An antibody Fv against a Bacteroidota four-helix bundle

The target was a four-helix bundle protein from Bacteroidota, possibly one domain of a larger protein.

Target sequence: MSTVGDIRLLSWVVDKLHEHKRKNKEQTNEAIASIHAAWSATYNYLRNEDGKYIPNEKLSNLWNEAARCTRLINAGLASQLQDKSRFWIHPELPRQNRILKLTEIMDEVERLNKKFIKKN

Its site spanned helices and loops, mixing aromatic and aliphatic side chains with many charged ones. The binder was an antibody Fv. Below, its residues are marked VH or VL and numbered sequentially along each chain, and unmarked residues are the target's.

Starting design: VH: EVQLVESGGGLVQPGGSLRLSCAASGFEFHIADMSWVRQAPGKGLEWVSVIDAEGPIDYADSVKGRFTISRHNSKNTLYLQMNSLRAEDTAVYYCARDDRSDPVWGQGTTVTVSS VL: DIVMTQSPSFLSASVGDRVTITCRASQGIDSKYLAWYQQKPGKAPKLLIYAASSLASGVPSRFSGSGSGTEFTLTISSLQPEDFATYYCQQDNRGYPTTFGQGTKLEIK

Predicted structure:
Amino acid sequence: MSTVGDIRLLSWVVDKLHEHKRKNKEQTNEAIASIHAAWSATYNYLRNEDGKYIPNEKLSNLWNEAARCTRLINAGLASQLQDKSRFWIHPELPRQNRILKLTEIMDEVERLNKKFIKKN
Amino acid sequence: EVQLVESGGGLVQPGGSLRLSCAASGFEFHIADMSWVRQAPGKGLEWVSVIDAEGPIDYADSVKGRFTISRHNSKNTLYLQMNSLRAEDTAVYYCARDDRSDPVWGQGTTVTVSS
Amino acid sequence: DIVMTQSPSFLSASVGDRVTITCRASQGIDSKYLAWYQQKPGKAPKLLIYAASSLASGVPSRFSGSGSGTEFTLTISSLQPEDFATYYCQQDNRGYPTTFGQGTKLEIK
């Protein structure tokens, strides 16, 4: 699994046969979009910073929003996204637990997409 | 095309210092977790330190307080600053991309600590 | 720290043999974070198995892994000349420093 080639969300076409599931589709799409926003902002921040881990309110807020949008769909993933938010509040402090890696997030997003695609 | 190339090894006296570098290419270095692993002559692999893309940093007890891992994402370079070197630090030091299913290792750089 | 102990430390075998190497952890570990590496003299380690049983890309199907909890095995179903190397298990459980087994040197008989 390559790091860059796998970060892109899968392209798919929404099947209009699932209108009763519209609310679940919208919640899933919102969760995916919020994760991607947090991921992209973190990706760009790290690209431009030389390993400086200082408090970052924008990144913390984006990961917190991703956790919020994901909580009712996948509580386990939402908890891990919340850990990323907390990291960016105090990134200078030692952490006891490893957080979900940026390279692993695309696997989780793909899992959400597969659940959505299979219901179609 | 993914490569890690270590440099900076050499001969140093006990108590001395040395800085290792690892030049990365062919992947998005800034989102990768990176580590150092060493291997003493005729011995097994020993993890030394890790630096995640979103911090944290961690060290093996044997090097804690003496070694400092760091990275320059804009230069695609990982570093290991080694201070207060001891004879038991003599080893080949490998730079590695810390990935569960697709790790990448450099060829290593040799550090020899002797008086 | 989680201590990984491999058995045996040395193994002599012939081409075509079935070979099994065991790795024991000093405490239960999540198999998702258990890996096996192969290392030939003068070379960097190469990943064979990740997540205890998943075959890494480009690794021949004669290699397989199994186990959970505190005991894990690497099996080579039909030993080939290029398999003579040293093998290491590795754990990377959350909350613990990464550790390797002491290694198993596999020699040709």

At the outset, VH CDR-H1 lay against Tyr43, Leu46 and Arg47, while VH Glu54 reached Lys84, Phe87 and Trp88. Aspartates from both chains formed salt bridges with Arg98. All structures and binding effects here, however plausible, were computed and not measured. Each mutant was built on the current lead, initially the starting design, and compared with it.

Mutant 1 had arginine in place of VH Gly55 and glutamate in place of VH Asp98. It was expected to bind about as tightly as the current lead. The arginine only grazed Tyr53, much as the glycine had. The longer glutamate kept the salt bridge to Arg98 and added another to Lys101, while VH Ile31 lost its packing on Thr103. These changes may have offset each other, and neither mutation was kept.

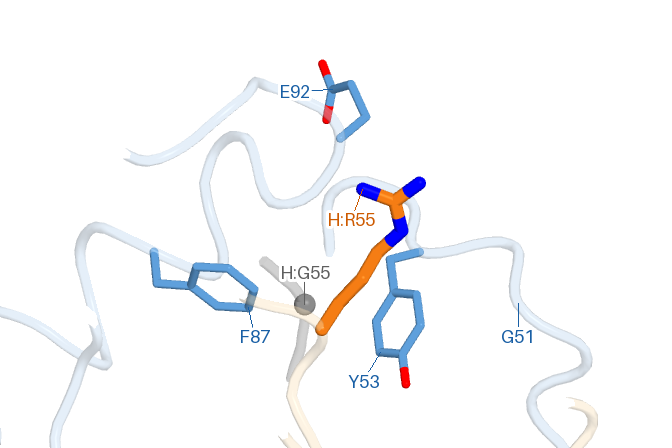
Arginine in place of VH Gly55, near Tyr53 and Phe87, with the old side chain gray, the new one orange and target residues blue. The close-ups each come from a single predicted structure, whose polar contacts are dashed; the description keeps to bonds found in a majority of the models.

Mutant 2 put leucine in place of both VH Ile31 and VH Arg97. The predicted effect on binding was a large loss, and no reliable pose emerged. The isoleucine had packed against Tyr43, Leu102 and Thr103, whereas the arginine had no stable contact with the target. Leucine's different branching may have fitted poorly, or the arginine may have supported CDR-H3 from within. The two could not be separated, and both were dropped.

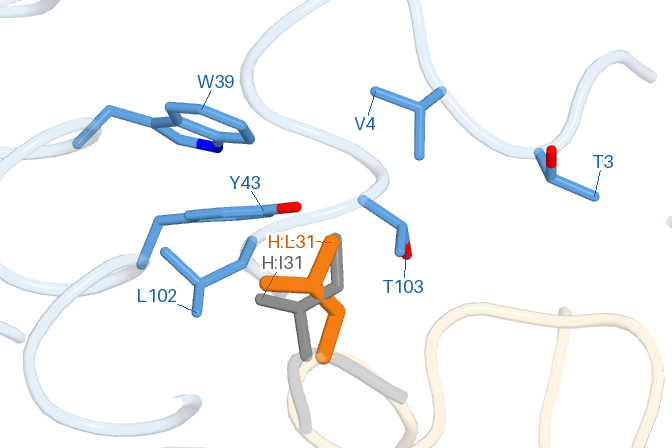
Leucine in place of VH Ile31, with Tyr43, Leu102 and Thr103.

Mutant 3 introduced tryptophan in place of VH His30, and the modelled complex was far weaker. The histidine had rested on Tyr43, Leu46 and Arg47, but with tryptophan the Fv could not be placed with confidence. As this was the only mutation, the likeliest inference was that the double ring was too bulky for the patch. The current lead stood.

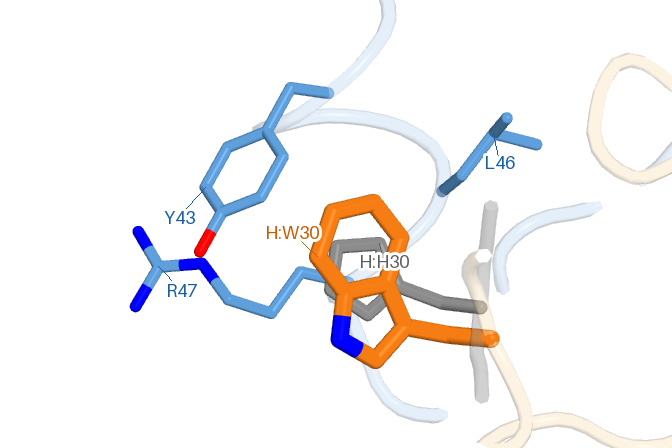
Tryptophan in place of VH His30, with Tyr43, Leu46 and Arg47.

Mutant 4 combined alanine in place of VH Ile31 with serine in place of VL Arg94. It was predicted to bind more tightly. The alanine still touched Tyr43 but not Leu102 or Thr103, and the serine gave up the arginine's packing on Arg98. The pose shifted, bringing VH Asp52 against Lys101 and breaking the hydrogen bond from VH Glu28 to Tyr43. Removing a positive charge beside Arg98 may have helped, although the contacts offered no clear explanation. This mutant became the current lead.

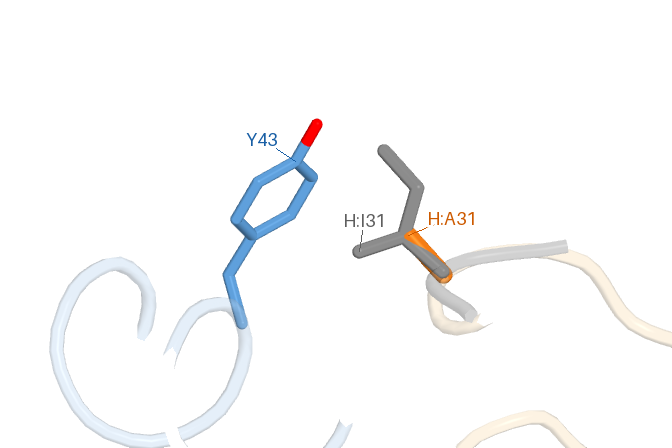
Alanine in place of VH Ile31 beside Tyr43, with the old binder laid onto the new pose.

Mutant 5 carried phenylalanine in place of VH His30 and arginine in place of VL Lys32. The computed result was a gain in binding. Phenylalanine gave up the histidine's hydrogen bond to the Tyr43 backbone but covered the same residues, Tyr43, Leu46 and Arg47, with a less polar ring. Where the lysine had only brushed Glu108, the arginine formed a salt bridge, and it also packed on Arg111 despite their like charges. VH Glu28 regained its bond to Tyr43. Either mutation could have been responsible, and both were carried forward.

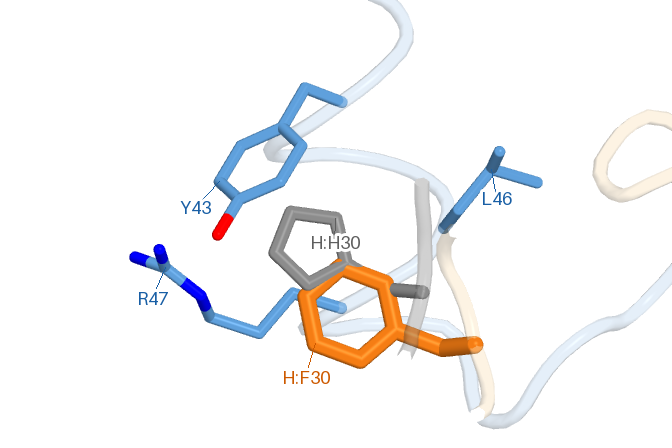
Phenylalanine in place of VH His30, with Tyr43, Leu46 and Arg47.

Mutant 6 had isoleucine in place of VH Ala31 and threonine in place of VH Asp52. With these, the predicted complex was weaker. The isoleucine packed only on Tyr43, as alanine had. The aspartate had packed on Lys101 and paired with its charge, whereas the neutral threonine merely skimmed Tyr53. Losing that pairing was a plausible cause, and new packing of VL Tyr33 on Arg98 apparently did not compensate. Neither mutation was retained.

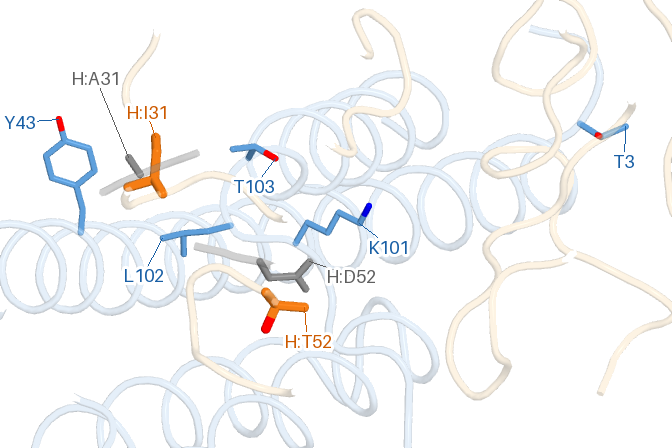
Isoleucine in place of VH Ala31 and threonine in place of VH Asp52, with Tyr43, Lys101, Leu102 and Thr103.

Mutant 7 placed isoleucine at VH Pro56 and was expected to bind more tightly than the current lead. Proline had touched Phe87, Arg95 and Ile99. Isoleucine kept only the hydrophobic pair, Phe87 and Ile99, which its branched hydrocarbon side chain probably fitted better. Farther away, VL Arg32 gained a hydrogen bond to the backbone of Asp107 and VL Tyr33 also bonded to that residue, while VH Asp52 lost its salt bridge to Lys101. This single mutation gave the new current lead.

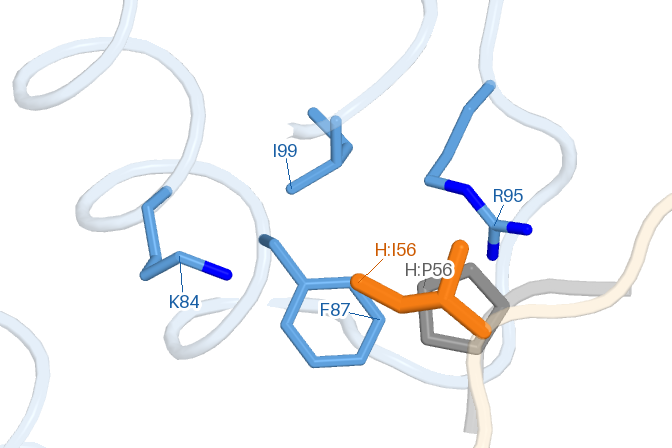
Isoleucine in place of VH Pro56, with Phe87, Arg95 and Ile99.

Mutant 8 put aspartate in place of VH Phe30. The prediction was a large loss of binding, with no trustworthy pose. A carboxylate near Arg47 might have seemed attractive, but the phenyl ring had also covered Tyr43 and Leu46. A short, charged side chain presumably could not replace that packing and was costly to bury. Phenylalanine stayed.

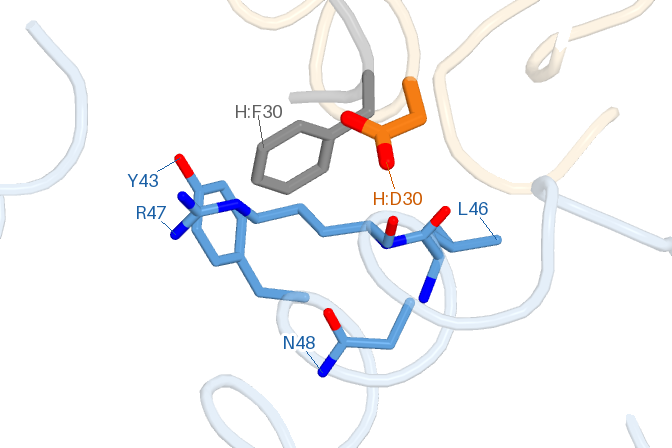
Aspartate in place of VH Phe30, with Tyr43, Leu46 and Arg47.

Mutant 9 introduced tyrosine in place of VH Phe30 and phenylalanine in place of VL Tyr33, and the computed complex was weaker. The new tyrosine hydrogen-bonded to Arg47 and still packed on it and Leu46, but no longer on Tyr43, which also lost its bond to VH Glu28. The new phenylalanine lay against Asp107 but lacked the hydroxyl to bond with it. VL Arg32 switched its salt bridge from Glu108 to Glu110. Adding one hydroxyl or removing the other could have been the cause, and both mutations were discarded.

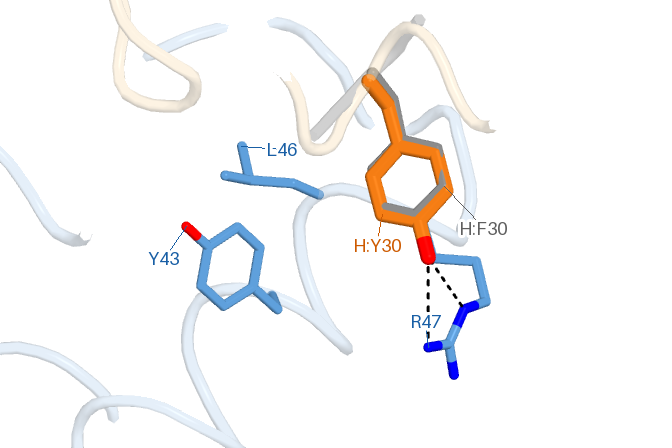
Tyrosine in place of VH Phe30, with Tyr43, Leu46 and Arg47.

Mutant 10 had tyrosine in place of VH Ile56 and serine in place of VH Asp58. It was predicted to bind far more weakly. The tyrosine lay on Arg95 instead of Phe87 and Ile99, perhaps because it was too large for the isoleucine's niche. The serine made no lasting contact where the aspartate had formed a salt bridge with Arg98. New backbone hydrogen bonds to Tyr53 and Arg95 seemingly did not make up for these losses, and the current lead was unchanged.

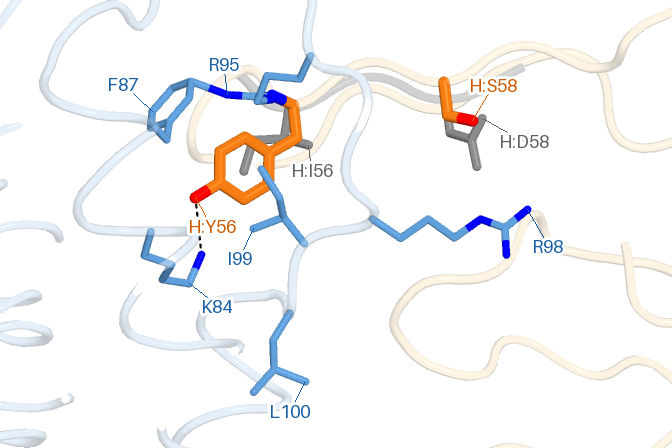
Tyrosine in place of VH Ile56 and serine in place of VH Asp58, with Phe87, Arg95, Arg98 and Ile99.

Mutant 11 paired glutamate in place of VH Asp33 with valine in place of VH Ile56. The modelled effect was a large loss of binding. The aspartate had scarcely reached Lys101, while the glutamate packed on it and formed a salt bridge. Valine, one carbon shorter than isoleucine, kept Phe87 but lost Ile99. Poorer hydrophobic filling or crowding by the glutamate may have contributed, but the contacts hardly explained so large a drop. Neither mutation was kept.

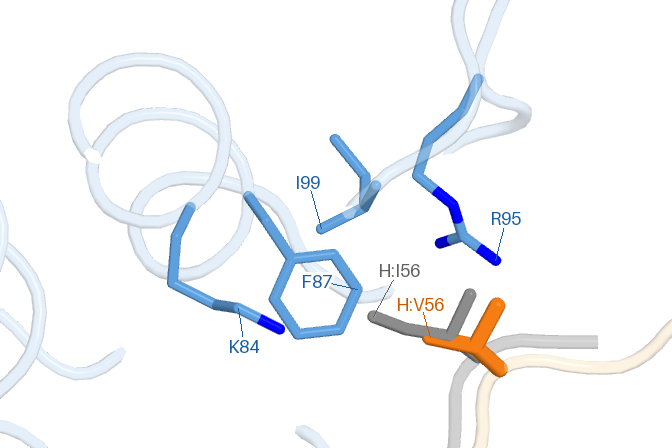
Valine in place of VH Ile56, with Phe87 and Ile99.

Mutant 12 introduced asparagine in place of VH Arg100, and the predicted complex was weaker. The arginine had reached from CDR-H3 to form a salt bridge with Asp107, which the shorter, neutral asparagine only just touched. This acidic part of the helix therefore appeared to prefer a long, positively charged partner. Arginine was retained.

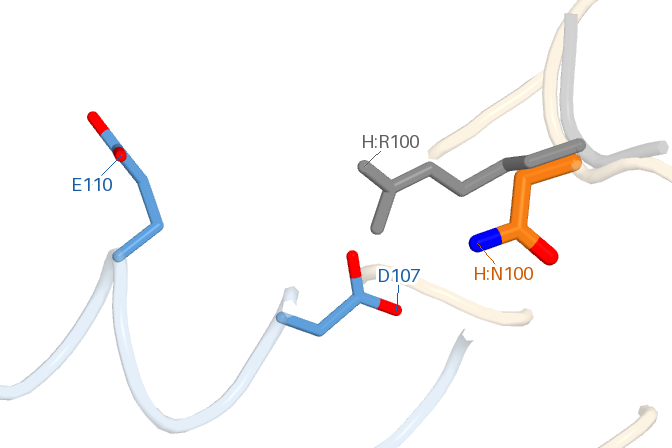
Asparagine in place of VH Arg100, with Asp107 and Glu110.

Mutant 13 had lysine in place of VL Arg32 and phenylalanine in place of VL Gly95. It was expected to bind about as well as the current lead. Lysine kept the salt bridge to Glu108 but not the hydrogen bond to the Asp107 backbone. Glycine had only skirted Arg98, whereas phenylalanine packed on Gln80, Arg98, Ile99 and Leu100. Meanwhile VL Tyr33 lost its bond to Asp107, and VH Arg100 switched from Asp107 to Glu104. The added packing may have balanced the losses around Asp107, and the mutations were not carried forward.

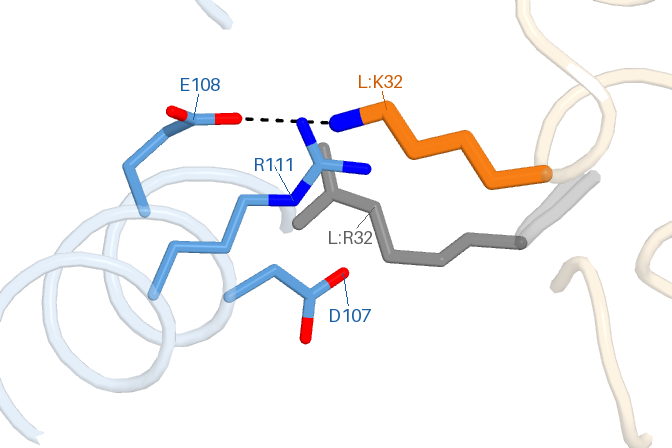
Lysine in place of VL Arg32, with Asp107, Glu108 and Arg111.

Mutant 14 combined isoleucine in place of VH Ala31 with methionine in place of VH Val50. The prediction was a gain in binding. Isoleucine again packed only on Tyr43. Valine had been almost out of reach of Lys101, but the longer methionine packed against it, plausibly along the lysine's hydrocarbon stem, while VH Asp52 lost that contact. VL Tyr96 gained a backbone hydrogen bond to Arg98. Isoleucine at VH 31 had now appeared in both a loss and a gain, which pointed toward the methionine without isolating it. Both mutations were kept.

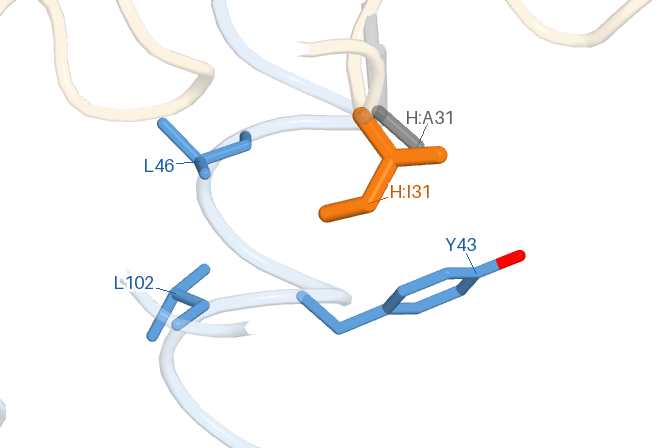
Isoleucine in place of VH Ala31, with Tyr43, Leu46 and Leu102.

Mutant 14 was the best design overall, with a confidently modelled interface and far stronger predicted binding than the start. It differed by VH Phe30, Met50 and Ile56 and by VL Arg32 and Ser94, with VH 31 back to its original isoleucine.

Final design: VH: EVQLVESGGGLVQPGGSLRLSCAASGFEFFIADMSWVRQAPGKGLEWVSMIDAEGIIDYADSVKGRFTISRHNSKNTLYLQMNSLRAEDTAVYYCARDDRSDPVWGQGTTVTVSS VL: DIVMTQSPSFLSASVGDRVTITCRASQGIDSRYLAWYQQKPGKAPKLLIYAASSLASGVPSRFSGSGSGTEFTLTISSLQPEDFATYYCQQDNSGYPTTFGQGTKLEIK

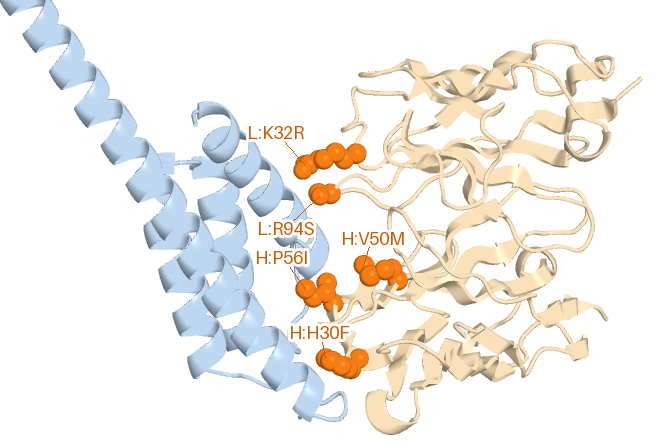
The whole final complex, with the target pale blue, the binder pale orange and side chains that differ from the start as orange spheres.

The predictions favored closely sized nonpolar side chains on two patches of this target: phenylalanine at VH 30 against Tyr43, Leu46 and Arg47, and isoleucine at VH 56 against Phe87 and Ile99. Beside Tyr43, VH 31 accepted alanine or isoleucine. The best design also laid VH Met50 on Lys101 and kept VH Glu54, never varied, bonded to Lys84 and Trp88.

Around these patches, the predictions favored complementary charges and hydrogen bonds. Asp107 was met by VH Arg100 and the hydroxyl of VL Tyr33, Glu108 by a basic residue at VL 32, and Glu104 by VL Ser94. VL Asp92 paired with Arg98 and Lys101, and VL Asp30 with Arg111.

The clearest things to avoid were tryptophan or aspartate at VH 30 and a short, neutral residue at VH 100. Tyrosine at VH 30, tyrosine or valine at VH 56, and removal of VH Asp52 or VH Asp58 were also disfavored, though each was seen only alongside another mutation. An extra salt bridge did not by itself assure better predicted binding.